# Mutating a minibinder against a Myxococcus DsbA family protein

The target is a DsbA family protein from Myxococcus.

Target sequence: MSPRTKRYTRKDLRLEWRPLDWDPEGASRCAECGPRHTLYVDPPARRSDLWRWGLHDGVPSQGGRGWLVTSGFMAEAGTLLQAQGMAEEAVRTLAEGLLAALNGGAR

Starting binder sequence: KDLAKEAIKLLEGGDSKETIKYVKKLDSHIKKFNKEYGKGNKKKAKDHFEDGVYYLRSIADSMGAVPEKNKEEFVKVFYQFADVLKEQRKLLKQ

A model of the two together, with the target as the first chain:
């Protein structure tokens, strides 16, 4: 059983996603994720055959993507909506793990 | 104006070897697009456009390599590259 059997709908998304300001007609999307971080999804390309997510320390108004915190590829994302849902879940999992560690190792 | 040379100058002094590579790759694909599009090779031009977008994205991912004193000017050059690619996209739609 694939670990990514969930199919996301727009109602599952918690962040406000928008096109990139420097490539508004492209398929990449970004969503501000707190006061200084932005979550990105990028479509497959000639140079990279999977959807990719990236969490960056920076907001779009500062230009570029700021500083890469972490990223990953989403082999089972076949659409933008699925990539966005998987990206939010990845960041949620990261945040929950960090908080658990800080709260005395609750797992 | 040579955007690639300006971008590389602004990257001096940073931990920027990969970002310089991406700038050179982007510049190369911009030039190859112009060559192939001018010949009427629209399909090959489209491939170079797509590679250009990929390398611009790679530069955007590596903005942390830009020395802080040069970051504002580098962002201007970055958006000038983006404008070049926006024009290429318009040409491909004609």
């Amino acid at each position: 059983m694939s670990p990514r059997t969930k199919r996301y709908t727009r109602k599952d998304l918690r962040l406000e996603w928008r096109p990139l300001d420097w490539d508004p007609e492209g398929a990449s999307r970004c969503a501000e994720c707190g006061p200084r971080h932005t979550l990105y999804v990028d479509p497959p390309a000639r140079r990279s055959d999977l959807w990719r997510w990236g969490l960056h320390d920076g907001v779009p108004s500062q230009g570029g993507r700021g500083w890469l915190v972490t990223s990953g590829f989403m082999a089972e994302a076949g659409t933008l909506l699925q990539a966005q849902g998987m990206a939010e879940e990845a960041v949620r999992t990261l945040a929950e793990g960090l908080l658990a560690a800080l709260n005395g190792g609750a797992r | 104006k040579d955007l690639a040379k300006e971008a590389i100058k602004l990257l001096e002094g940073g931990d920027s070897k990969e970002t310089i590579k991406y700038v050179k790759k982007l510049d190369s694909h911009i030039k190859k697009f112009n060559k192939e599009y001018g010949k009427g090779n629209k399909k090959k031009a489209k491939d170079h456009f797509e590679d250009g977008v990929y390398y611009l994205r790679s530069i955007a991912d590596s903005m942390g390599a830009v020395p802080e004193k040069n970051k504002e000017e580098f962002v201007k050059v970055f958006y000038q590259f983006a404008d070049v690619l926006k024009e290429q996209r318009k040409l491909l739609k004609q």

All structures and binding effects here are computed predictions, untested by experiment.

## Trial 1

Q: What does K86E/R89K do in the binder's helix 4?

A: It is expected to hurt badly. K86 lay against target W22 and P24, and R89 formed a salt bridge with target D23; the variant has no reliable pose. A glutamate near this acidic loop may be repelled, though either mutation could be responsible.

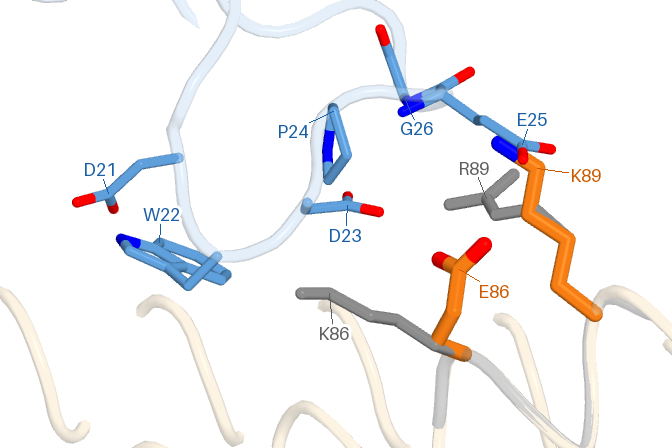
K86E/R89K overlaid on the earlier pose beside target D21 to G26, with old side chains gray, new ones orange and target residues blue. Throughout, dashed lines are the polar contacts of just the one model drawn; only those that persist from model to model count as bonds in the text.

## Trial 2

Q: How does E50K, in helix 3, fare?

A: This should hurt. E50 rested against target R46, whereas lysine finds no steady partner, probably because like charges repel. A new hydrogen bond from binder Y55 to target R47 does not compensate.

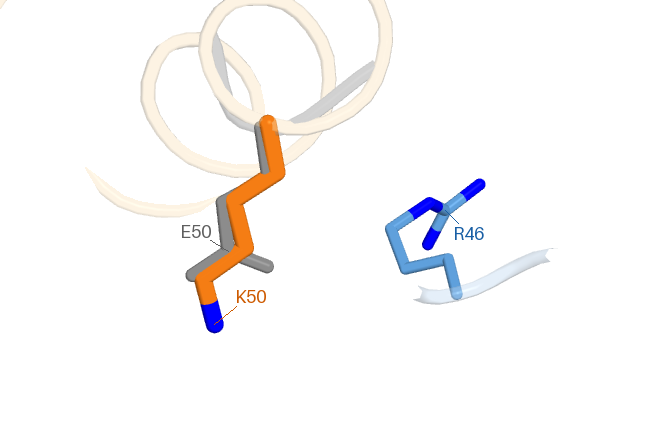
E50K beside target R46.

## Trial 3

Q: What about D47G, one turn earlier?

A: It too is expected to hurt. D47 formed a salt bridge with target R46, which glycine only grazes. Losing the charge is a likely cause, and glycine may also loosen the helix.

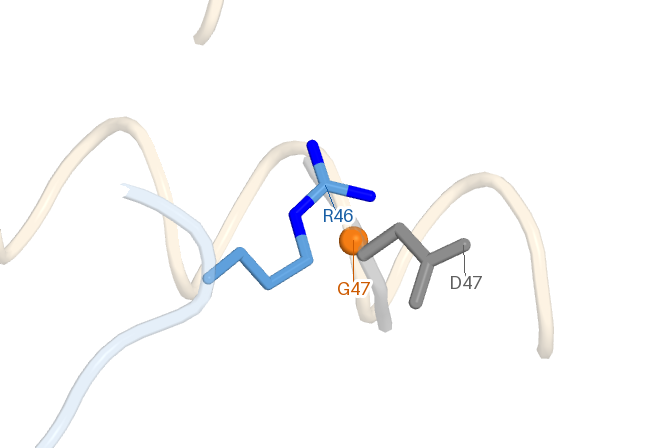
D47G beside target R46.

## Trial 4

Q: What follows from D61H/K71D?

A: The pair is expected to help and becomes the baseline. In helix 3, D61 formed salt bridges with target R52 and R65. Histidine instead lies against target Y40 and H56 and hydrogen-bonds to D42 and H56, suggesting that a polar ring suits these strands. Binder loop position 71 has no steady contact either way, but its contribution cannot be separated.

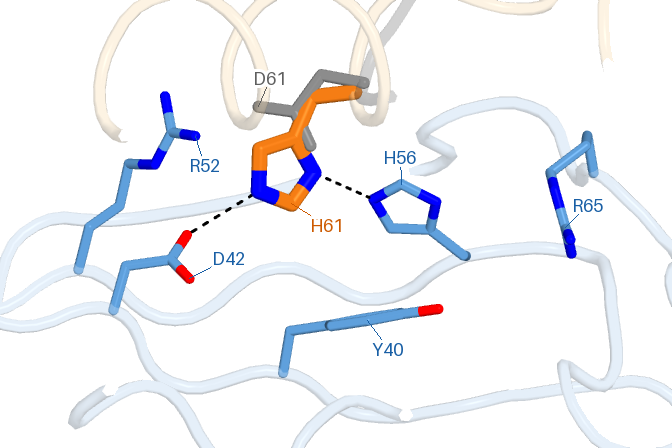
D61H among target Y40, D42, R52, H56 and R65.

## Trial 5

Q: How does F49Y/V66A compare?

A: It should help, and both mutations carry forward. F49, in helix 3, had no steady contact; tyrosine meets target P24 and E25 and hydrogen-bonds to E25, plausibly through its added hydroxyl. Binder R57 and R89 each lose a salt bridge. Loop position 66 stays out of steady contact, though V66A may still contribute.

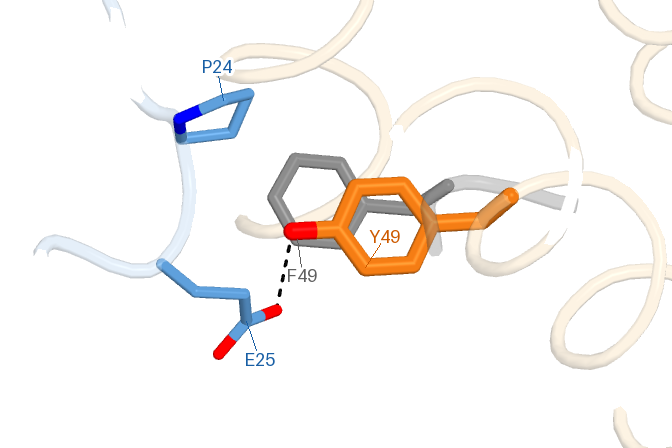
F49Y beside target P24 and E25.

## Trial 6

Q: What happens with E50R?

A: Expect it to hurt severely. The contact with target R46 disappears, the binder shifts, and its D47 loses the salt bridge to R46 as well. As with lysine, charge repulsion is the likely reason.

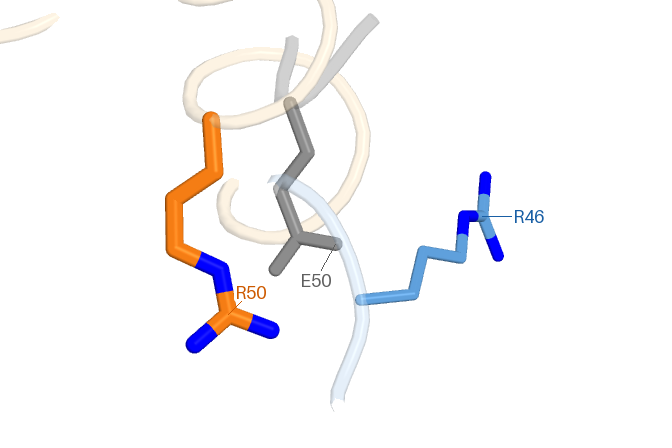
E50R beside target R46.

## Trial 7

Q: And E50K/A65T?

A: This is predicted to hurt greatly. No dependable pose remains. E50K again puts a positive charge where glutamate met target R46, and was already unfavorable alone on an earlier baseline. Binder A65, in a loop, had no steady contact, and threonine's share is unknown.

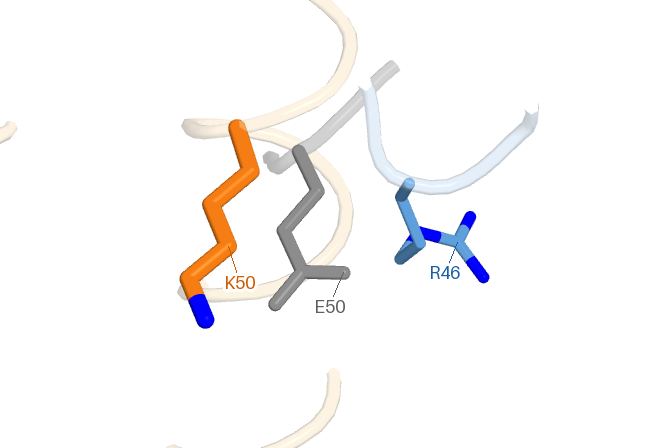
E50K beside target R46.

## Trial 8

Q: What is the effect of A65S/L85V?

A: Little change is expected, so the baseline stays. In helix 4, valine keeps leucine's contact with target P24, suggesting that a smaller hydrophobic group suffices. Binder S65 only brushes target G66 and W67.

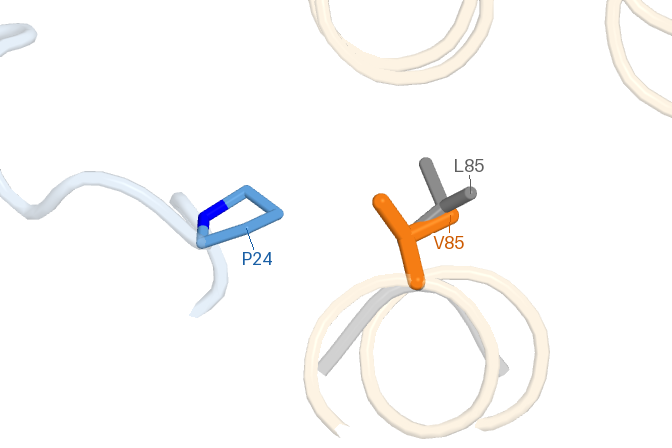
L85V beside target P24.

## Trial 9

Q: What does V53F/S62M do in helix 3?

A: It should hurt considerably. V53 sat against target P24, S62 had no steady partner, and the variant cannot be placed reliably. Phenylalanine may crowd the target loop, although methionine could also be at fault.

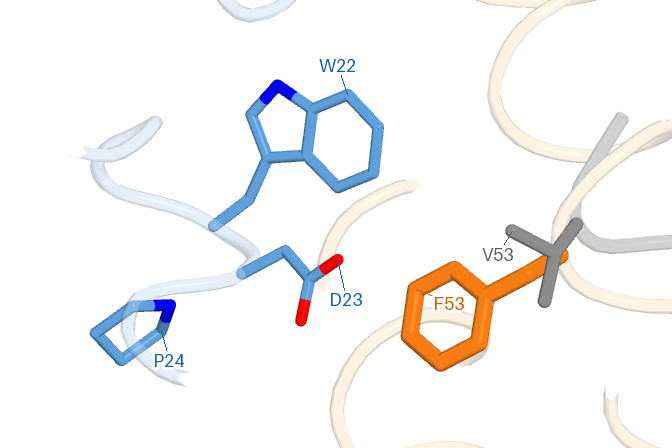
V53F near target W22, D23 and P24.

## Trial 10

Q: How does Y54A/A65I turn out?

A: It is expected to help, giving a new baseline. In helix 3, alanine keeps tyrosine's contact with target A45 but loses R47, while binder I65 gains a backbone hydrogen bond to target Y40. The binder shifts, its E68 pairing with target R18 and its E72 reaching target R65. Removing the ring may permit this repositioning, but neither mutation is tested alone.

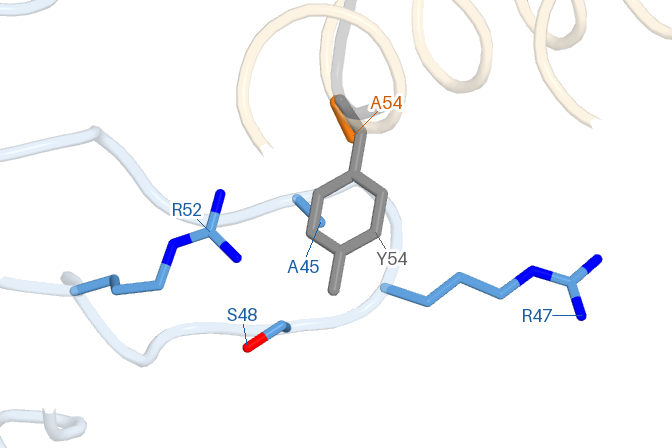
Y54A near target A45, R47, S48 and R52.

## Trial 11

Q: What comes of R57I/L85F?

A: The pair is predicted to hurt sharply. Binder R57 touched target W22, D42 and P43, formed a salt bridge with D23 and hydrogen-bonded to S28; binder L85 touched target P24. The variant has no trustworthy pose. Isoleucine cannot make those polar bonds, and phenylalanine may be too bulky.

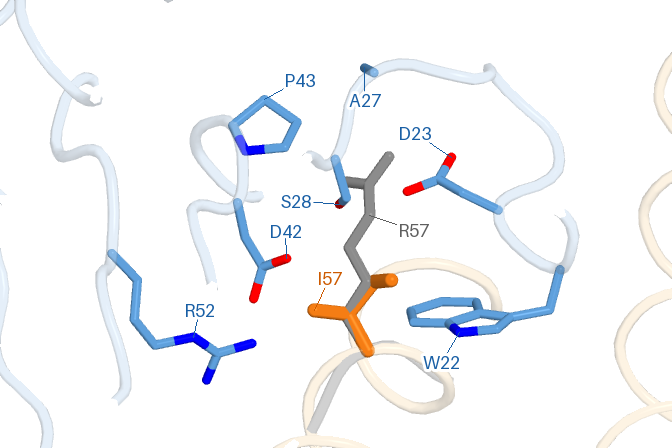
R57I overlaid on the earlier pose near target W22, D23, S28, D42 and P43.

## Trial 12

Q: What about H61Q/E72K?

A: Expect this to hurt badly. Binder H61 lay against target Y40 and R52 and hydrogen-bonded to D42, while binder E72 met target R65. No convincing pose survives. Loss of the ring, a lysine facing arginine, or both could explain it.

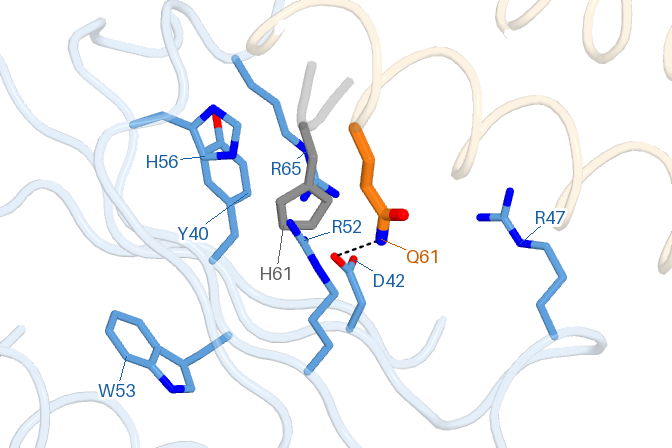
H61Q near target Y40, D42, R52 and H56.

## Trial 13

Q: Does A66N, in the binder's loop, alter the picture?

A: It should make little difference and is not kept. Alanine grazed target Y40 and G64; asparagine grazes target R65, G66 and W67. Such light contact may explain the tolerance.

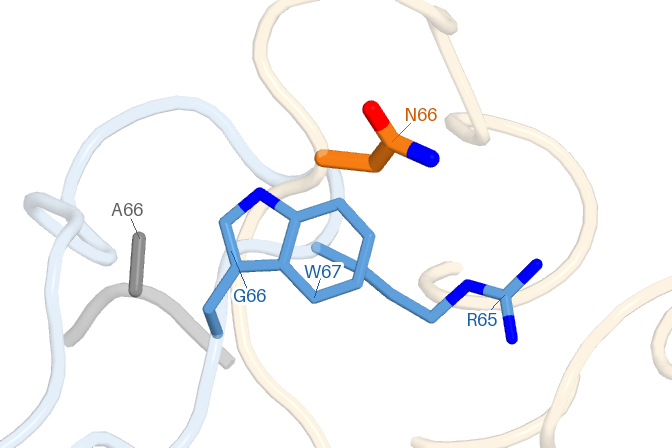
A66N near target R65, G66 and W67, with the old binder overlaid on the new pose.

## Trial 14

Q: How does the same loop respond to G64K/E72P?

A: The mutations are expected to hurt severely. Binder G64 made a backbone hydrogen bond with target G66, and binder E72 touched target R65; the variant's placement is unreliable. Replacing glycine or introducing proline could each restrict the loop's shape.

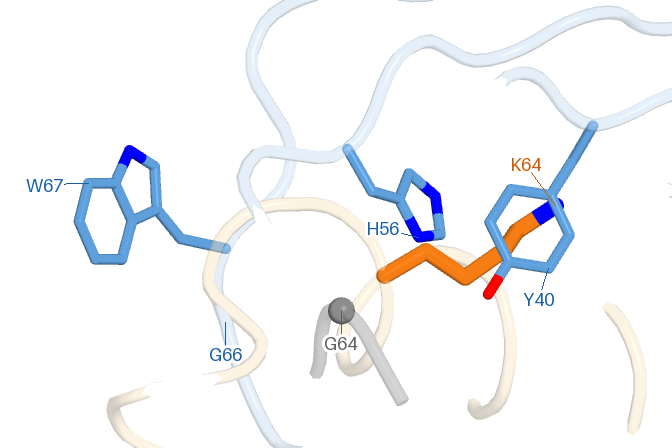
G64K overlaid on the earlier pose near target Y40, H56, G66 and W67.

## Trial 15

Q: What does A60N do in helix 3?

A: It is expected to help and joins the baseline. Asparagine keeps alanine's contact with target W22 and adds Y40, so its extra reach probably fills space between the two rings. Binder G64 gains a backbone hydrogen bond to target H56, while binder H61 loses its bond to target D42.

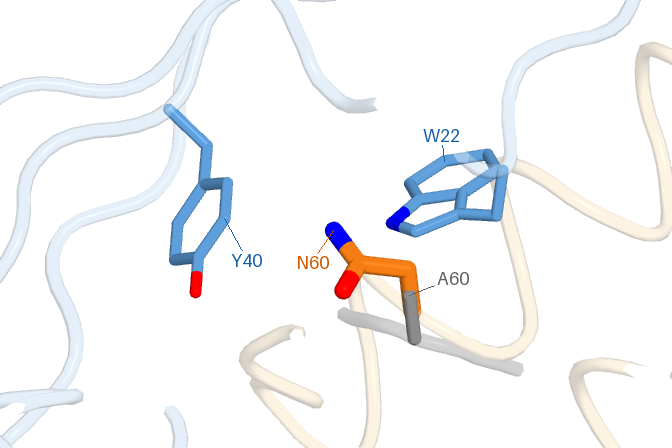
A60N beside target W22 and Y40.

## Trial 16

Q: What results from H61Y/K86L?

A: This should hurt greatly. Binder H61 touched target R52 and L68, and binder K86 lay along target W22 and P24, hydrogen-bonding to the D21 backbone. The variant yields no credible pose. Tyrosine may be too large, and leucine cannot donate lysine's hydrogen bond.

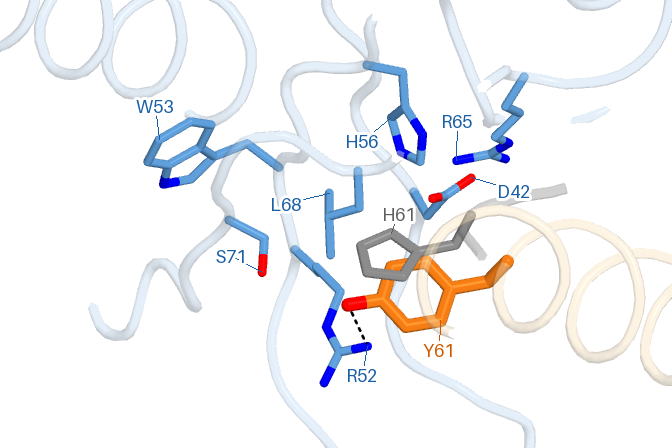
H61Y near target R52, H56 and L68.

## Trial 17

Q: How does E68P/R89L fare?

A: It is predicted to hurt heavily. Binder E68 formed a salt bridge with target R18, and binder R89 one with target E25. Neither replacement carries a charge, which may be why no dependable pose is found; proline could also distort the loop.

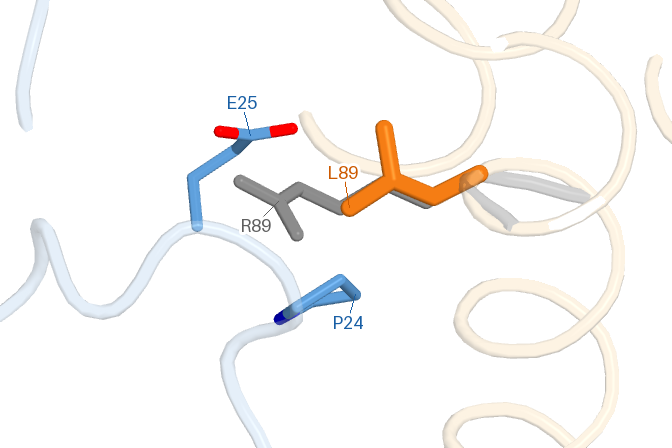
R89L overlaid on the earlier pose beside target P24 and E25.

## Trial 18

Q: What happens with G52A, in helix 3?

A: Predicted binding is essentially unchanged, and the baseline stands. Neither residue steadily touches the target, so the added methyl apparently matters little, although a few contacts elsewhere lapse.

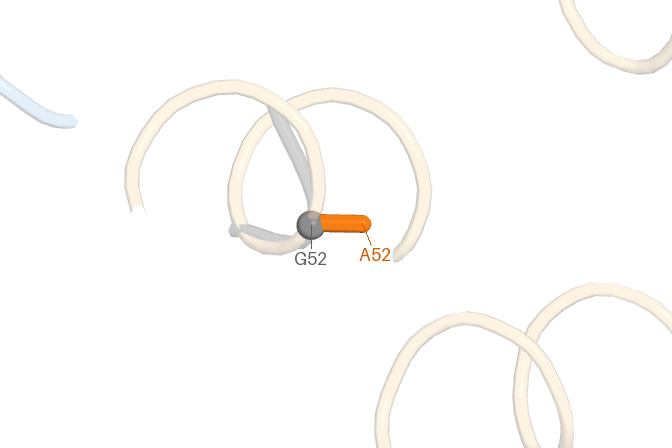
G52A, with no target residue close enough to draw.

## Trial 19

Q: What is the effect of K69S/F74E?

A: The pair is expected to be neutral and is not adopted. In the loop, lysine lay against target G63 and G64, whereas serine only skims G64. In helix 4, glutamate keeps phenylalanine's contact with target R65 and adds a salt bridge, but binder E72 loses its own bridge to R65. These changes may cancel.

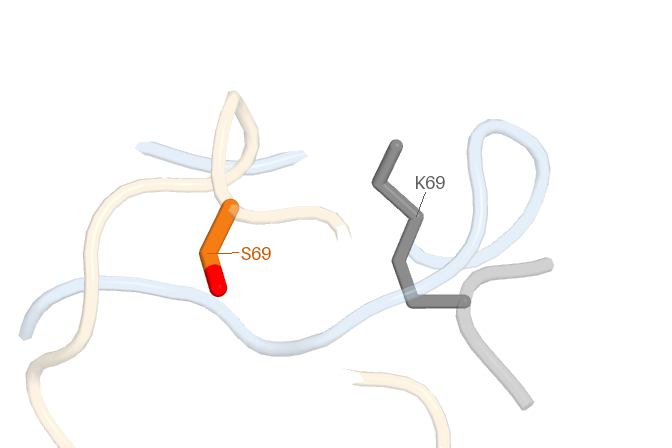
K69S, with the old binder overlaid on the new pose and no target residue close enough to draw.

## What this target wants

The best design comes from trial 15 and carries F49Y/Y54A/A60N/D61H/A65I/V66A/K71D. Its predicted binding is far better than the starting design's, and its interface is modeled with confidence.

Final binder sequence: KDLAKEAIKLLEGGDSKETIKYVKKLDSHIKKFNKEYGKGNKKKAKDHYEDGVAYLRSINHSMGIAPEKNDEEFVKVFYQFADVLKEQRKLLKQ

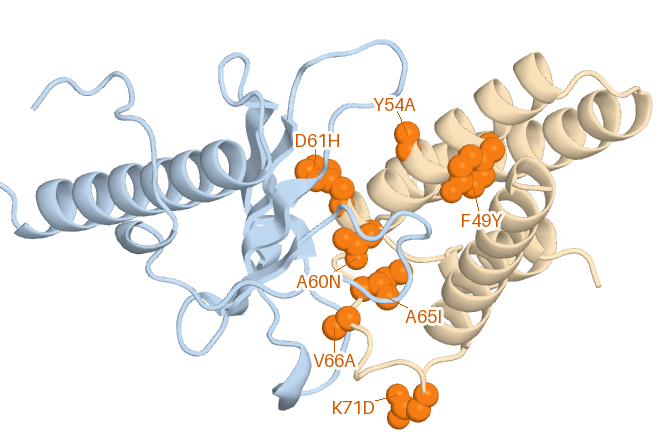
The final complex, with the target pale blue, the binder pale orange and side chains that differ from the start as orange spheres.

The predictions favor a hydrophobic surface around target W22 and P24, supplied by binder Y49, V53, L56, F78, Y79, A82 and L85. Polar groups border it: binder Y79 and K86 hydrogen-bond to target D21, binder R57 pairs with target D23, and binder Y49 and R89 engage target E25.

They also favor acidic binder residues opposite the target's arginines: D47, E50 and D51 at R46, E68 at R18, and E72 at R65. Near the target's strands, the preferred binder has asparagine at 60 and histidine at 61, with alanine at 54 and a flexible glycine at 64 nearby. Only A60N shows a predicted gain on its own.

The clearest things to avoid are a positive charge at binder position 50 and glycine at 47. Paired mutations suggest caution with aromatic bulk at 53 or 85, proline at 68 or 72, and replacing binder R57, H61, G64, K86 or R89.